The target is a YheU family protein from Bdellovibrio.

Target sequence: MASEKRIALTNFVEIPMTALSDSILSGFIESFVRHHYPSSSESILIQKAIEVRTEIQNKELLIYFDLSDDTVHLIRAAKAYKKAL

Starting nanobody, numbered sequentially along the chain: QVQLQESGGGLVQAGGSLRLSCAGSGRFDDIAAMAWFRQAPGKEREFVSSIFVEDGATVYRDSVKGRFTIARDNAANAVYLQMNSLKPEDTAVYYCAALDLPRSRTYWGQGTQVTVSS

Structure prediction before any mutation:
Amino acid sequence: MASEKRIALTNFVEIPMTALSDSILSGFIESFVRHHYPSSSESILIQKAIEVRTEIQNKELLIYFDLSDDTVHLIRAAKAYKKAL
Amino acid sequence: QVQLQESGGGLVQAGGSLRLSCAGSGRFDDIAAMAWFRQAPGKEREFVSSIFVEDGATVYRDSVKGRFTIARDNAANAVYLQMNSLKPEDTAVYYCAALDLPRSRTYWGQGTQVTVSS
Repeated sequence: MASEKRIALTNFVEIPMTALSDSILSGFIESFVRHHYPSSSESILIQKAIEVRTEIQNKELLIYFDLSDDTVHLIRAAKAYKKAL
Repeated sequence: QVQLQESGGGLVQAGGSLRLSCAGSGRFDDIAAMAWFRQAPGKEREFVSSIFVEDGATVYRDSVKGRFTIARDNAANAVYLQMNSLKPEDTAVYYCAALDLPRSRTYWGQGTQVTVSS
């Protein structure tokens, strides 16, 4: 049976992409991919950025602001915490 | 670089109202949201309310819904918190925050004290 990571939603605020300008969303995605793929070529970073944007648009990735330490996360929607345990 | 300055705190009786203001200066091009947080003595800082710059959507902590209203002046880099029906448990230092989402950086003000007496 596959184990799923659980993410508590009680201390997070979702940032919907509709609340962001295209400039701010693009800037966030570029910063994210550069942080997570720091040794990659520019062409690879561009490809990763397109993939991340597509996944956010398709609601496969969610943007969350963590209220406890004021950081931002990208979290797989399938791995989002469900309270019914 | 973003700088935030809160004002409007003070002493008020329970059931009363206060309006907090937060004046922003500096470069706000990448600010996705402005927010209010609060911290009571001996407690962790907690979220109160936020407003998103692009579409004006608002979020409230459950315990303040219907009592507090966040608003933003679109022409200025300012955010306000109208606090009605205040309770002693609302006593805290209130902080203004601005989220630079591309840089994953939050800017904080110095805080303003709100004290609600019974």

Every structure and outcome here is computed, and no binding has been measured.

## Design 1: Phe52Tyr

Phe52, in the binder's CDR2, rests against Ile15 and Ala19 of the target. Which way does predicted binding move with Phe52Tyr?

Downward, so the starting design remains the running best. The variant has no reliable pose from which to read contacts. Tyrosine adds only a hydroxyl to the ring, and that polar group may be hard to accommodate as this particular design sits on the target.

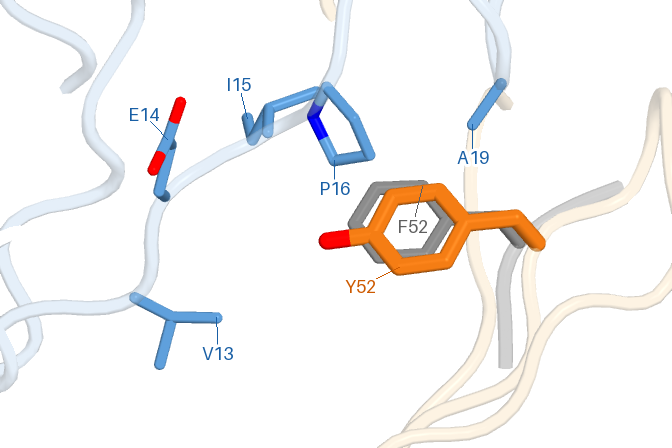
Phe52Tyr beside target Val13, Ile15, Pro16 and Ala19, with the old side chain in gray, the new one in orange and target residues in blue. Throughout, dashed lines are the polar contacts of just the one model drawn; the description keeps to bonds found in a majority of the models.

## Design 2: Glu54Asp

Glu54, also in CDR2, lies along target Ala19, Leu20 and Ser21. Is the Glu54Asp variant predicted to bind more tightly than the running best?

No, it is predicted to be much weaker, and the swap is dropped. Its placement on the target is uncertain. Aspartate keeps the charge but is one carbon shorter, which suggests that glutamate's reach matters here.

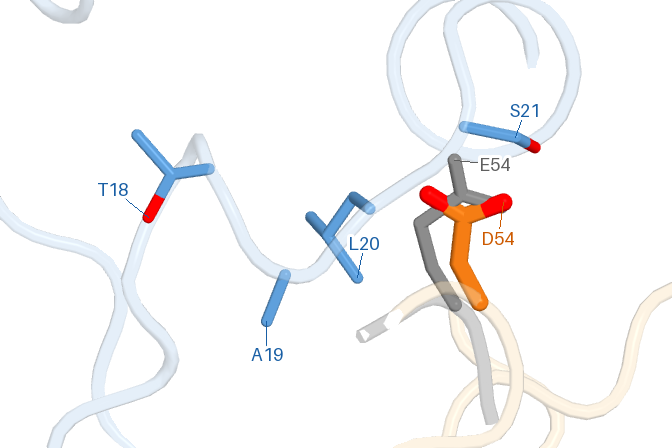
Glu54Asp with target Thr18, Ala19, Leu20 and Ser21.

## Design 3: Asp29Val

Asp29, in the binder's CDR1, only grazes target Ile24. What impact does Asp29Val have on modelled binding strength?

Essentially none, and the running best stands. Valine is just as marginal a neighbor of Ile24. Trading a charge for a hydrophobic group probably achieves little this far from the target's surface.

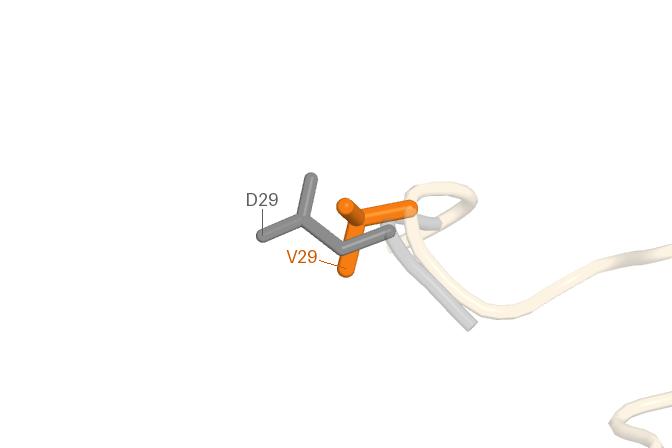
Asp29Val, with no target residue near enough to be drawn.

## Design 4: Leu99Ile

Leu99, in the binder's CDR3, leans on Phe65 in a target strand. Is the Leu99Ile variant a weaker or stronger partner?

Weaker, the prediction says, so leucine stays. No dependable pose emerges. Isoleucine is the same size but branches closer to the backbone, a shape that may fit less well in the starting design's surroundings.

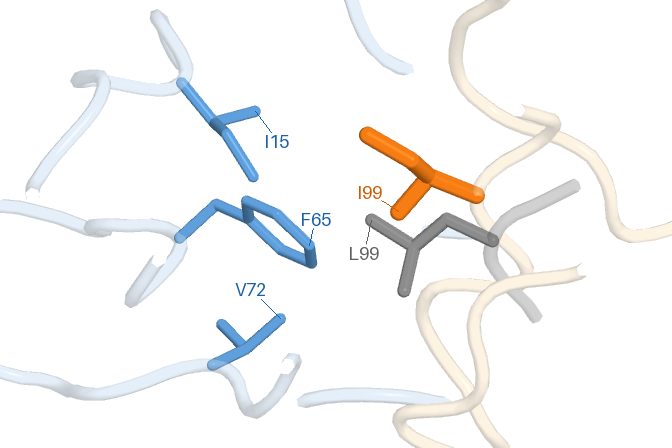
Leu99Ile with target Ile15, Phe65 and Val72.

## Design 5: Ser104Arg

Ser104, in CDR3, hardly reaches Phe28 on a target helix. In which direction does computed binding go with Ser104Arg?

Upward, and this variant becomes the running best. Arginine lies against target Phe28 and His35. Elsewhere, binder Leu99 meets target Val72, and binder Thr106 gains a hydrogen bond to the backbone of target Asp70. The likely advantage is length: arginine's chain and flat guanidinium group can cover aromatic rings that are beyond serine's reach.

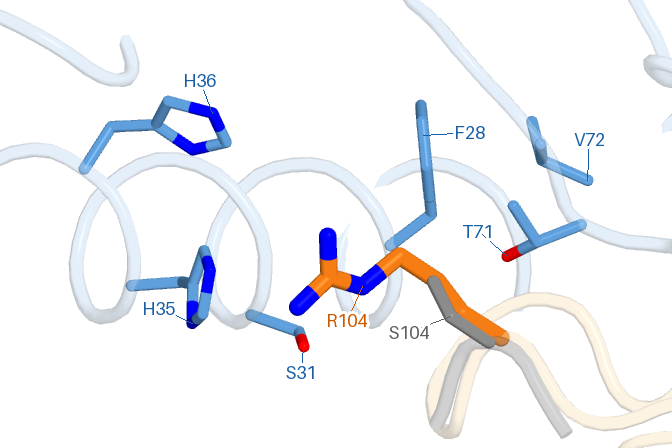
Ser104Arg with target Phe28, Ser31, His35 and Val72.

## Design 6: Leu99Phe and Pro102Ile

Binder Leu99 now touches target Val72. Pro102, further along CDR3, sits against target Ile24 and Gly27, and its backbone hydrogen-bonds to target Ser31. Do Leu99Phe and Pro102Ile together tighten predicted binding?

No, they weaken it greatly, and neither is kept. The model cannot place this variant with confidence. Phenylalanine may crowd the interface, or losing proline may loosen the loop, but the two effects cannot be separated.

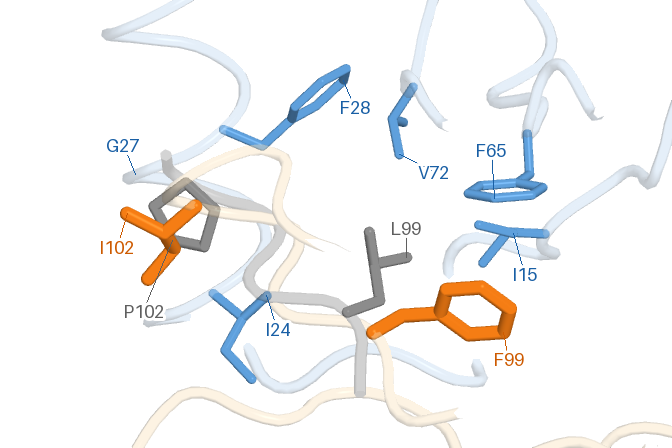
Leu99Phe and Pro102Ile with target Ile15, Ile24, Gly27, Phe28, Phe65 and Val72.

## Design 7: Phe52Ser

In the running best, the binder's Phe52 ring covers target Ile15, Pro16 and Ala19. How does Phe52Ser affect expected binding strength?

It falls sharply, and the swap is discarded. There is no trustworthy pose, but a small polar serine would presumably leave bare the nonpolar patch that an aromatic ring can cover.

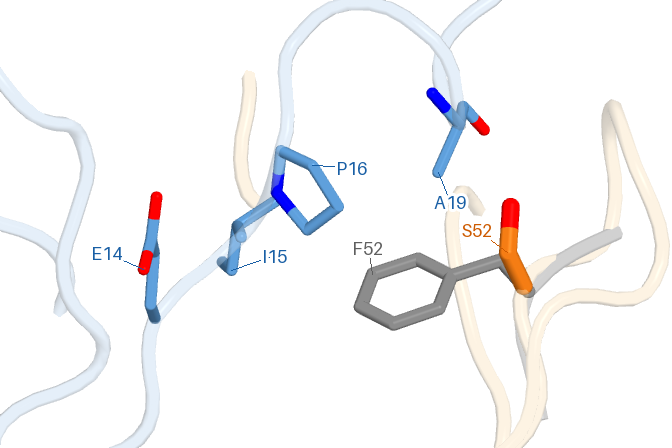
Phe52Ser, laid onto the earlier design's pose, with target Glu14, Ile15, Pro16 and Ala19.

## Design 8: Leu101Trp

Leu101, in CDR3, nestles among target Leu20, Ile24, Phe28 and Val72. Does Leu101Trp make the binder a weaker or stronger partner?

Far weaker in the model, so leucine is retained. The variant finds no convincing pose. Tryptophan suits hydrophobic surroundings, but its rigid double ring is probably too large for this pocket.

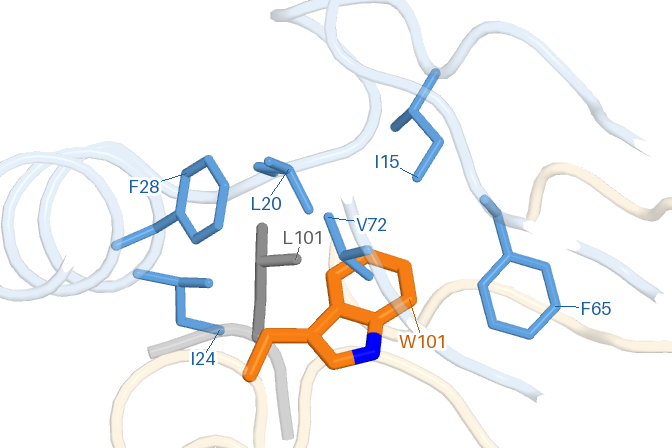
Leu101Trp with target Ile15, Leu20, Ile24, Phe28, Phe65 and Val72.

## Design 9: Asp29Leu

Binder Asp29 still lies at the fringe of the interface, near target Ile24. Which way does predicted binding move with Asp29Leu?

Nowhere; it stays about flat, and the swap is not adopted. Leucine also just brushes Ile24, while binder Thr106 loses its hydrogen bond to the target's Asp70 backbone at no evident cost. As with valine, the side chain seems too remote to matter.

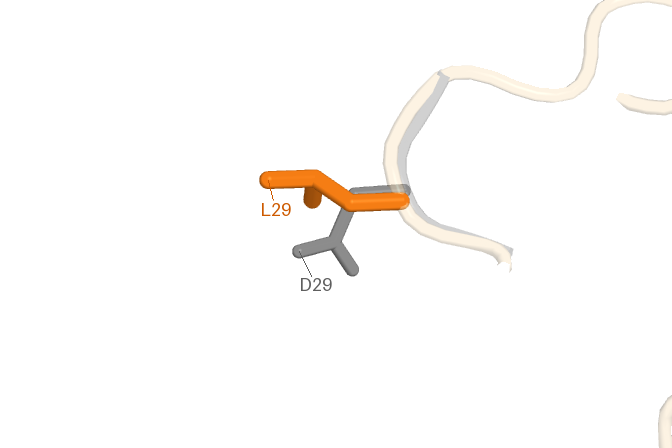
Asp29Leu, with no target residue close enough to appear.

## Design 10: Asp55Gly and Leu101Asn

Asp55, in CDR2, touches target Ala19, and binder Leu101 fills the pocket of target Leu20, Ile24, Phe28 and Val72. With Asp55Gly and Leu101Asn, is binding expected to be tighter?

No, the expectation is much weaker binding, and both swaps are dropped. The pose is unresolved. Burying asparagine's polar amide in a greasy pocket is a plausible cause, though glycine also removes a side chain and makes CDR2 more flexible. Neither swap is tested alone.

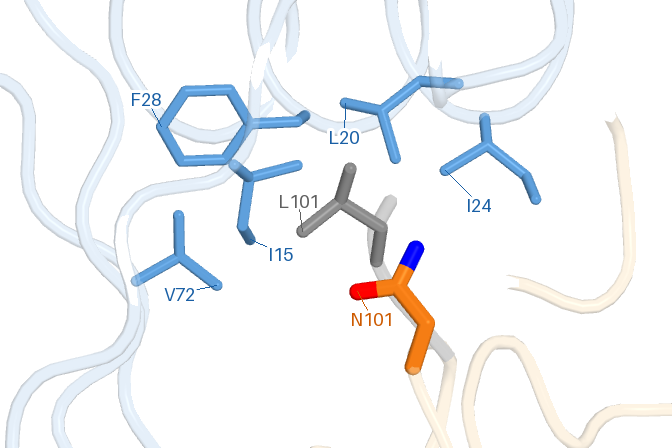
Leu101Asn with target Ile15, Leu20, Ile24, Phe28 and Val72.

## Design 11: Asp30Tyr and Ile31Val

Asp30 and Ile31, both in CDR1, make only glancing contact with target Ile24. What do Asp30Tyr and Ile31Val do to computed binding strength?

They decrease it, and the running best is unchanged. The new side chains barely reach Ile24 either, so the contacts do not explain the loss or point to one swap.

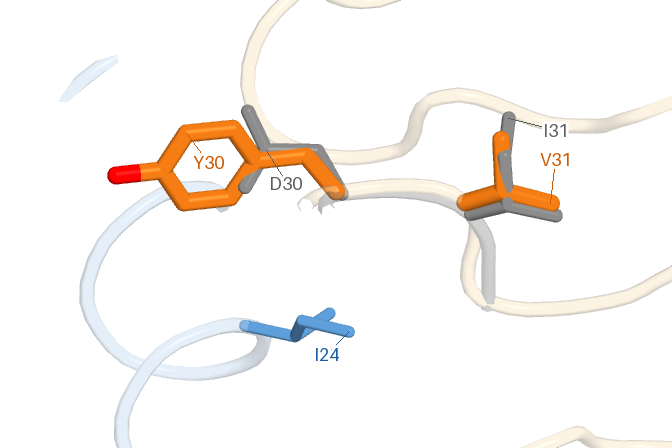
Asp30Tyr and Ile31Val with target Ile24.

## Design 12: Thr106Val

Thr106, in CDR3, lies against target Phe65 and hydrogen-bonds to the backbone of target Asp70. Is the Thr106Val variant a weaker or stronger partner?

Apparently neither, by the prediction, and threonine stays. Valine has a similar shape and keeps the Phe65 contact, but lacks the hydroxyl for the hydrogen bond. Binder Leu99 also parts from target Val72. Both interactions therefore look dispensable.

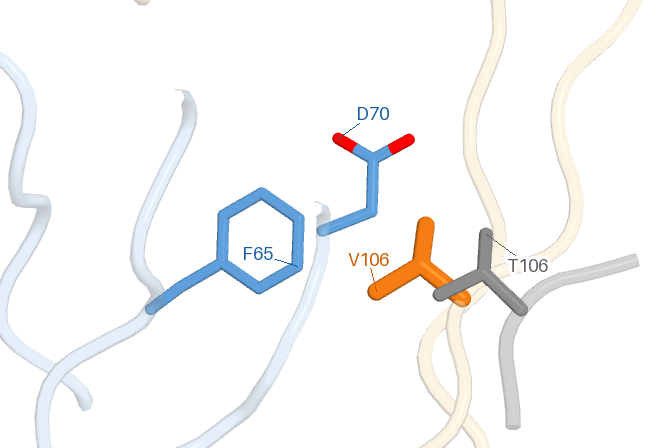
Thr106Val with target Phe65 and Asp70.

## Design 13: Asp55Asn

Binder Asp55 rests on Ala19, in a helical turn of the target. In which direction does modelled binding go with Asp55Asn?

Upward, making this the running best, with Arg104 carried along. Asparagine keeps the Ala19 contact and adds a hydrogen bond to the backbone of target Thr18. Binder Leu101 now reaches target Ile15, while the Leu99 contact with target Val72 and the Thr106 bond to target Asp70 disappear. A neutral amide probably suits this spot because it can donate a hydrogen bond to a backbone carbonyl, which a charged aspartate cannot.

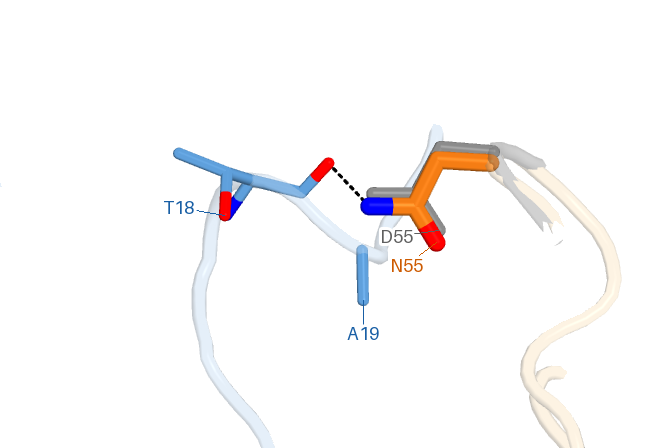
Asp55Asn with target Thr18 and Ala19.

## Design 14: Leu101Val and Thr106Ile

Binder Leu101 is surrounded by target Ile15, Leu20, Ile24, Phe28 and Val72, whereas Thr106 now only skims target Phe65 and Asp70. Do Leu101Val and Thr106Ile give tighter predicted binding than the running best?

No, far weaker, and neither is carried forward. Valine holds on to target Leu20, Ile24 and Phe28 but falls short of Ile15 and Val72. Isoleucine presses against target Phe65 and Asp70. In the binder's framework, Arg45 loses a salt bridge with target Asp70, and Phe47 loses touch with target Leu67. An underfilled pocket may be responsible, as may extra bulk at position 106 shifting the framework.

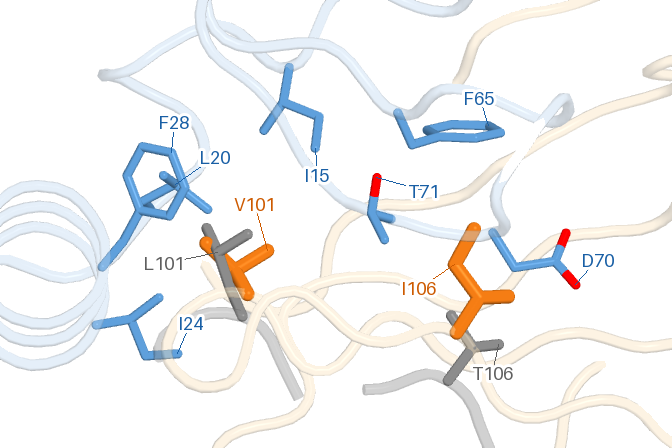
Leu101Val and Thr106Ile with target Ile15, Leu20, Ile24, Phe28, Phe65 and Asp70.

## Design 15: Phe52Tyr and Thr106Ala

Binder Phe52 covers target Ile15, Pro16 and Ala19, and Thr106 remains at the edge of target Phe65 and Asp70. What is the impact of Phe52Tyr with Thr106Ala on predicted binding strength?

It increases, and both swaps join the running best. Tyrosine keeps the ring's contacts and extends to target Leu20, while alanine settles against target Phe65. Binder Phe37, Leu99 and Arg104 pick up target Val13, Ile15 and Ser31, respectively. Binder Phe47, Glu54 and Pro102 give up target Leu67, Ala19 and Ile24, respectively.

These scattered changes suggest that the binder has reseated itself a little, perhaps making room for the hydroxyl. Phe52Tyr alone lowered predicted binding in the starting design, so its effect may depend on Ala106 or on the Arg104 and Asn55 acquired since. Neither new swap can take the credit by itself.

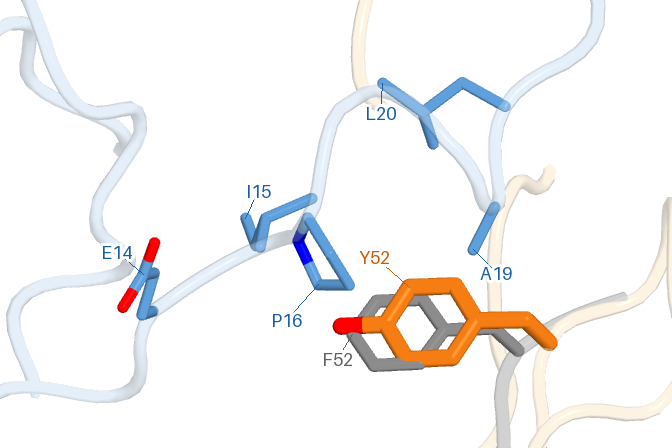
Phe52Tyr with target Ile15, Pro16, Ala19 and Leu20.

## Design 16: Leu99Ile

Binder Leu99 now rests against target Ile15. In this setting, is the Leu99Ile variant a weaker or stronger partner?

Neither, as modelled, so leucine remains. Isoleucine contacts target Phe65 instead, and binder Arg45 loses a hydrogen bond to the backbone of target Leu67. The same swap was unfavorable in the starting design, so the swaps accumulated since then seem to make its shape easier to tolerate.

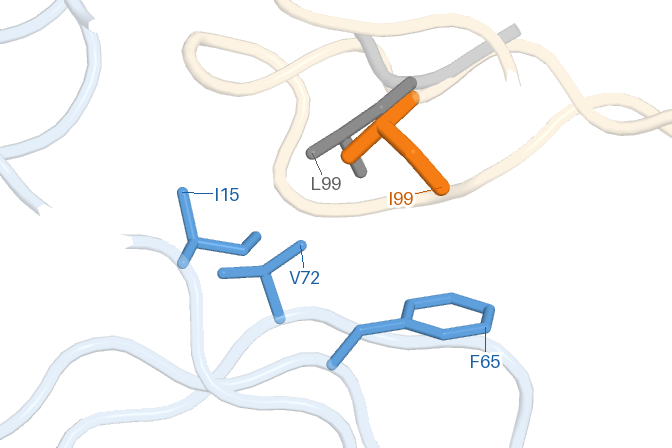
Leu99Ile with target Ile15, Phe65 and Val72.

## Design 17: Ala106Trp

The binder's small Ala106 sits against target Phe65. Which way does computed binding move with Ala106Trp?

Downward, and alanine is kept. Tryptophan still touches Phe65, but binder Phe37 separates from target Val13. Hydrogen bonds are also lost between the backbones of binder Arg104 and target Val72, and between binder Trp108 and target Asp70. The bulky ring probably wedges apart surfaces that smaller residues allow to meet.

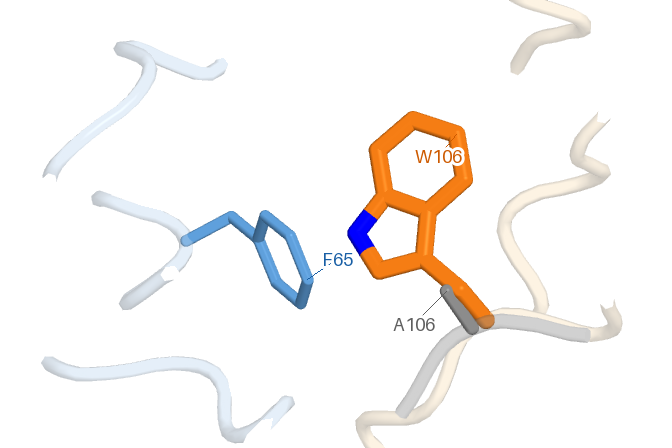
Ala106Trp with target Phe65.

## The resulting binder

The overall best is design 15, which carries Phe52Tyr, Asp55Asn, Ser104Arg and Thr106Ala. It is predicted to bind far better than the starting design, with a confidently modelled interface.

Its sequence: QVQLQESGGGLVQAGGSLRLSCAGSGRFDDIAAMAWFRQAPGKEREFVSSIYVENGATVYRDSVKGRFTIARDNAANAVYLQMNSLKPEDTAVYYCAALDLPRRRAYWGQGTQVTVSS

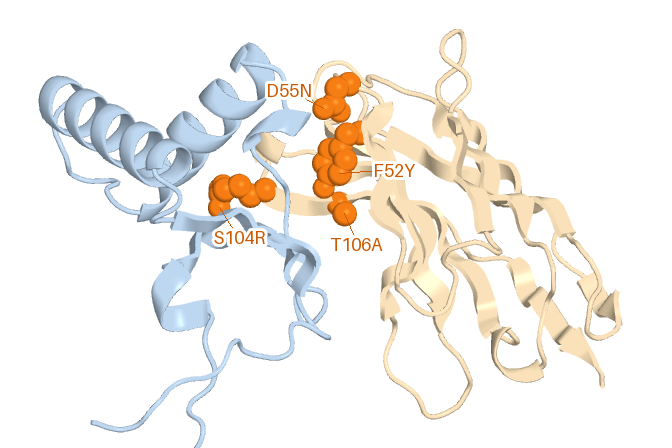
The whole final complex, with the target in pale blue, the binder in pale orange and the side chains that differ from the start as orange spheres.

## What this target wants

The predictions favor a leucine at binder position 101, filling the hydrophobic pocket of target Ile15, Leu20, Ile24, Phe28 and Val72. Every design with a larger, smaller or polar residue there fares much worse, though only tryptophan is tested alone. Beside it, Pro102 meets target Gly27 and Ser31. Position 104 favors a long arginine, which in the best design lies along target Phe28, Ser31, Phe32 and His35.

In CDR2, the predictions favor an aromatic ring at 52 over target Ile15, Pro16 and Ala19, with tyrosine succeeding only alongside other swaps. They prefer glutamate to aspartate at 54, against target Leu20 and Ser21. At 55 they prefer neutral asparagine, although its hydrogen bond to target Thr18 does not persist in the best design.

Near the target's strands, the modelled preference is for leucine at 99, with isoleucine tolerated in the best design, and a compact residue at 106. Framework Phe37, Arg45, Phe47 and Trp108 complete the interface around target Val13, Phe65, Leu67 and Asp70, but are never varied. The predictions argue against shortening the side chains at 52 or 54, disturbing Leu101 or putting a bulky ring at 106, and they show no gain from the swaps tried at the CDR1 fringe.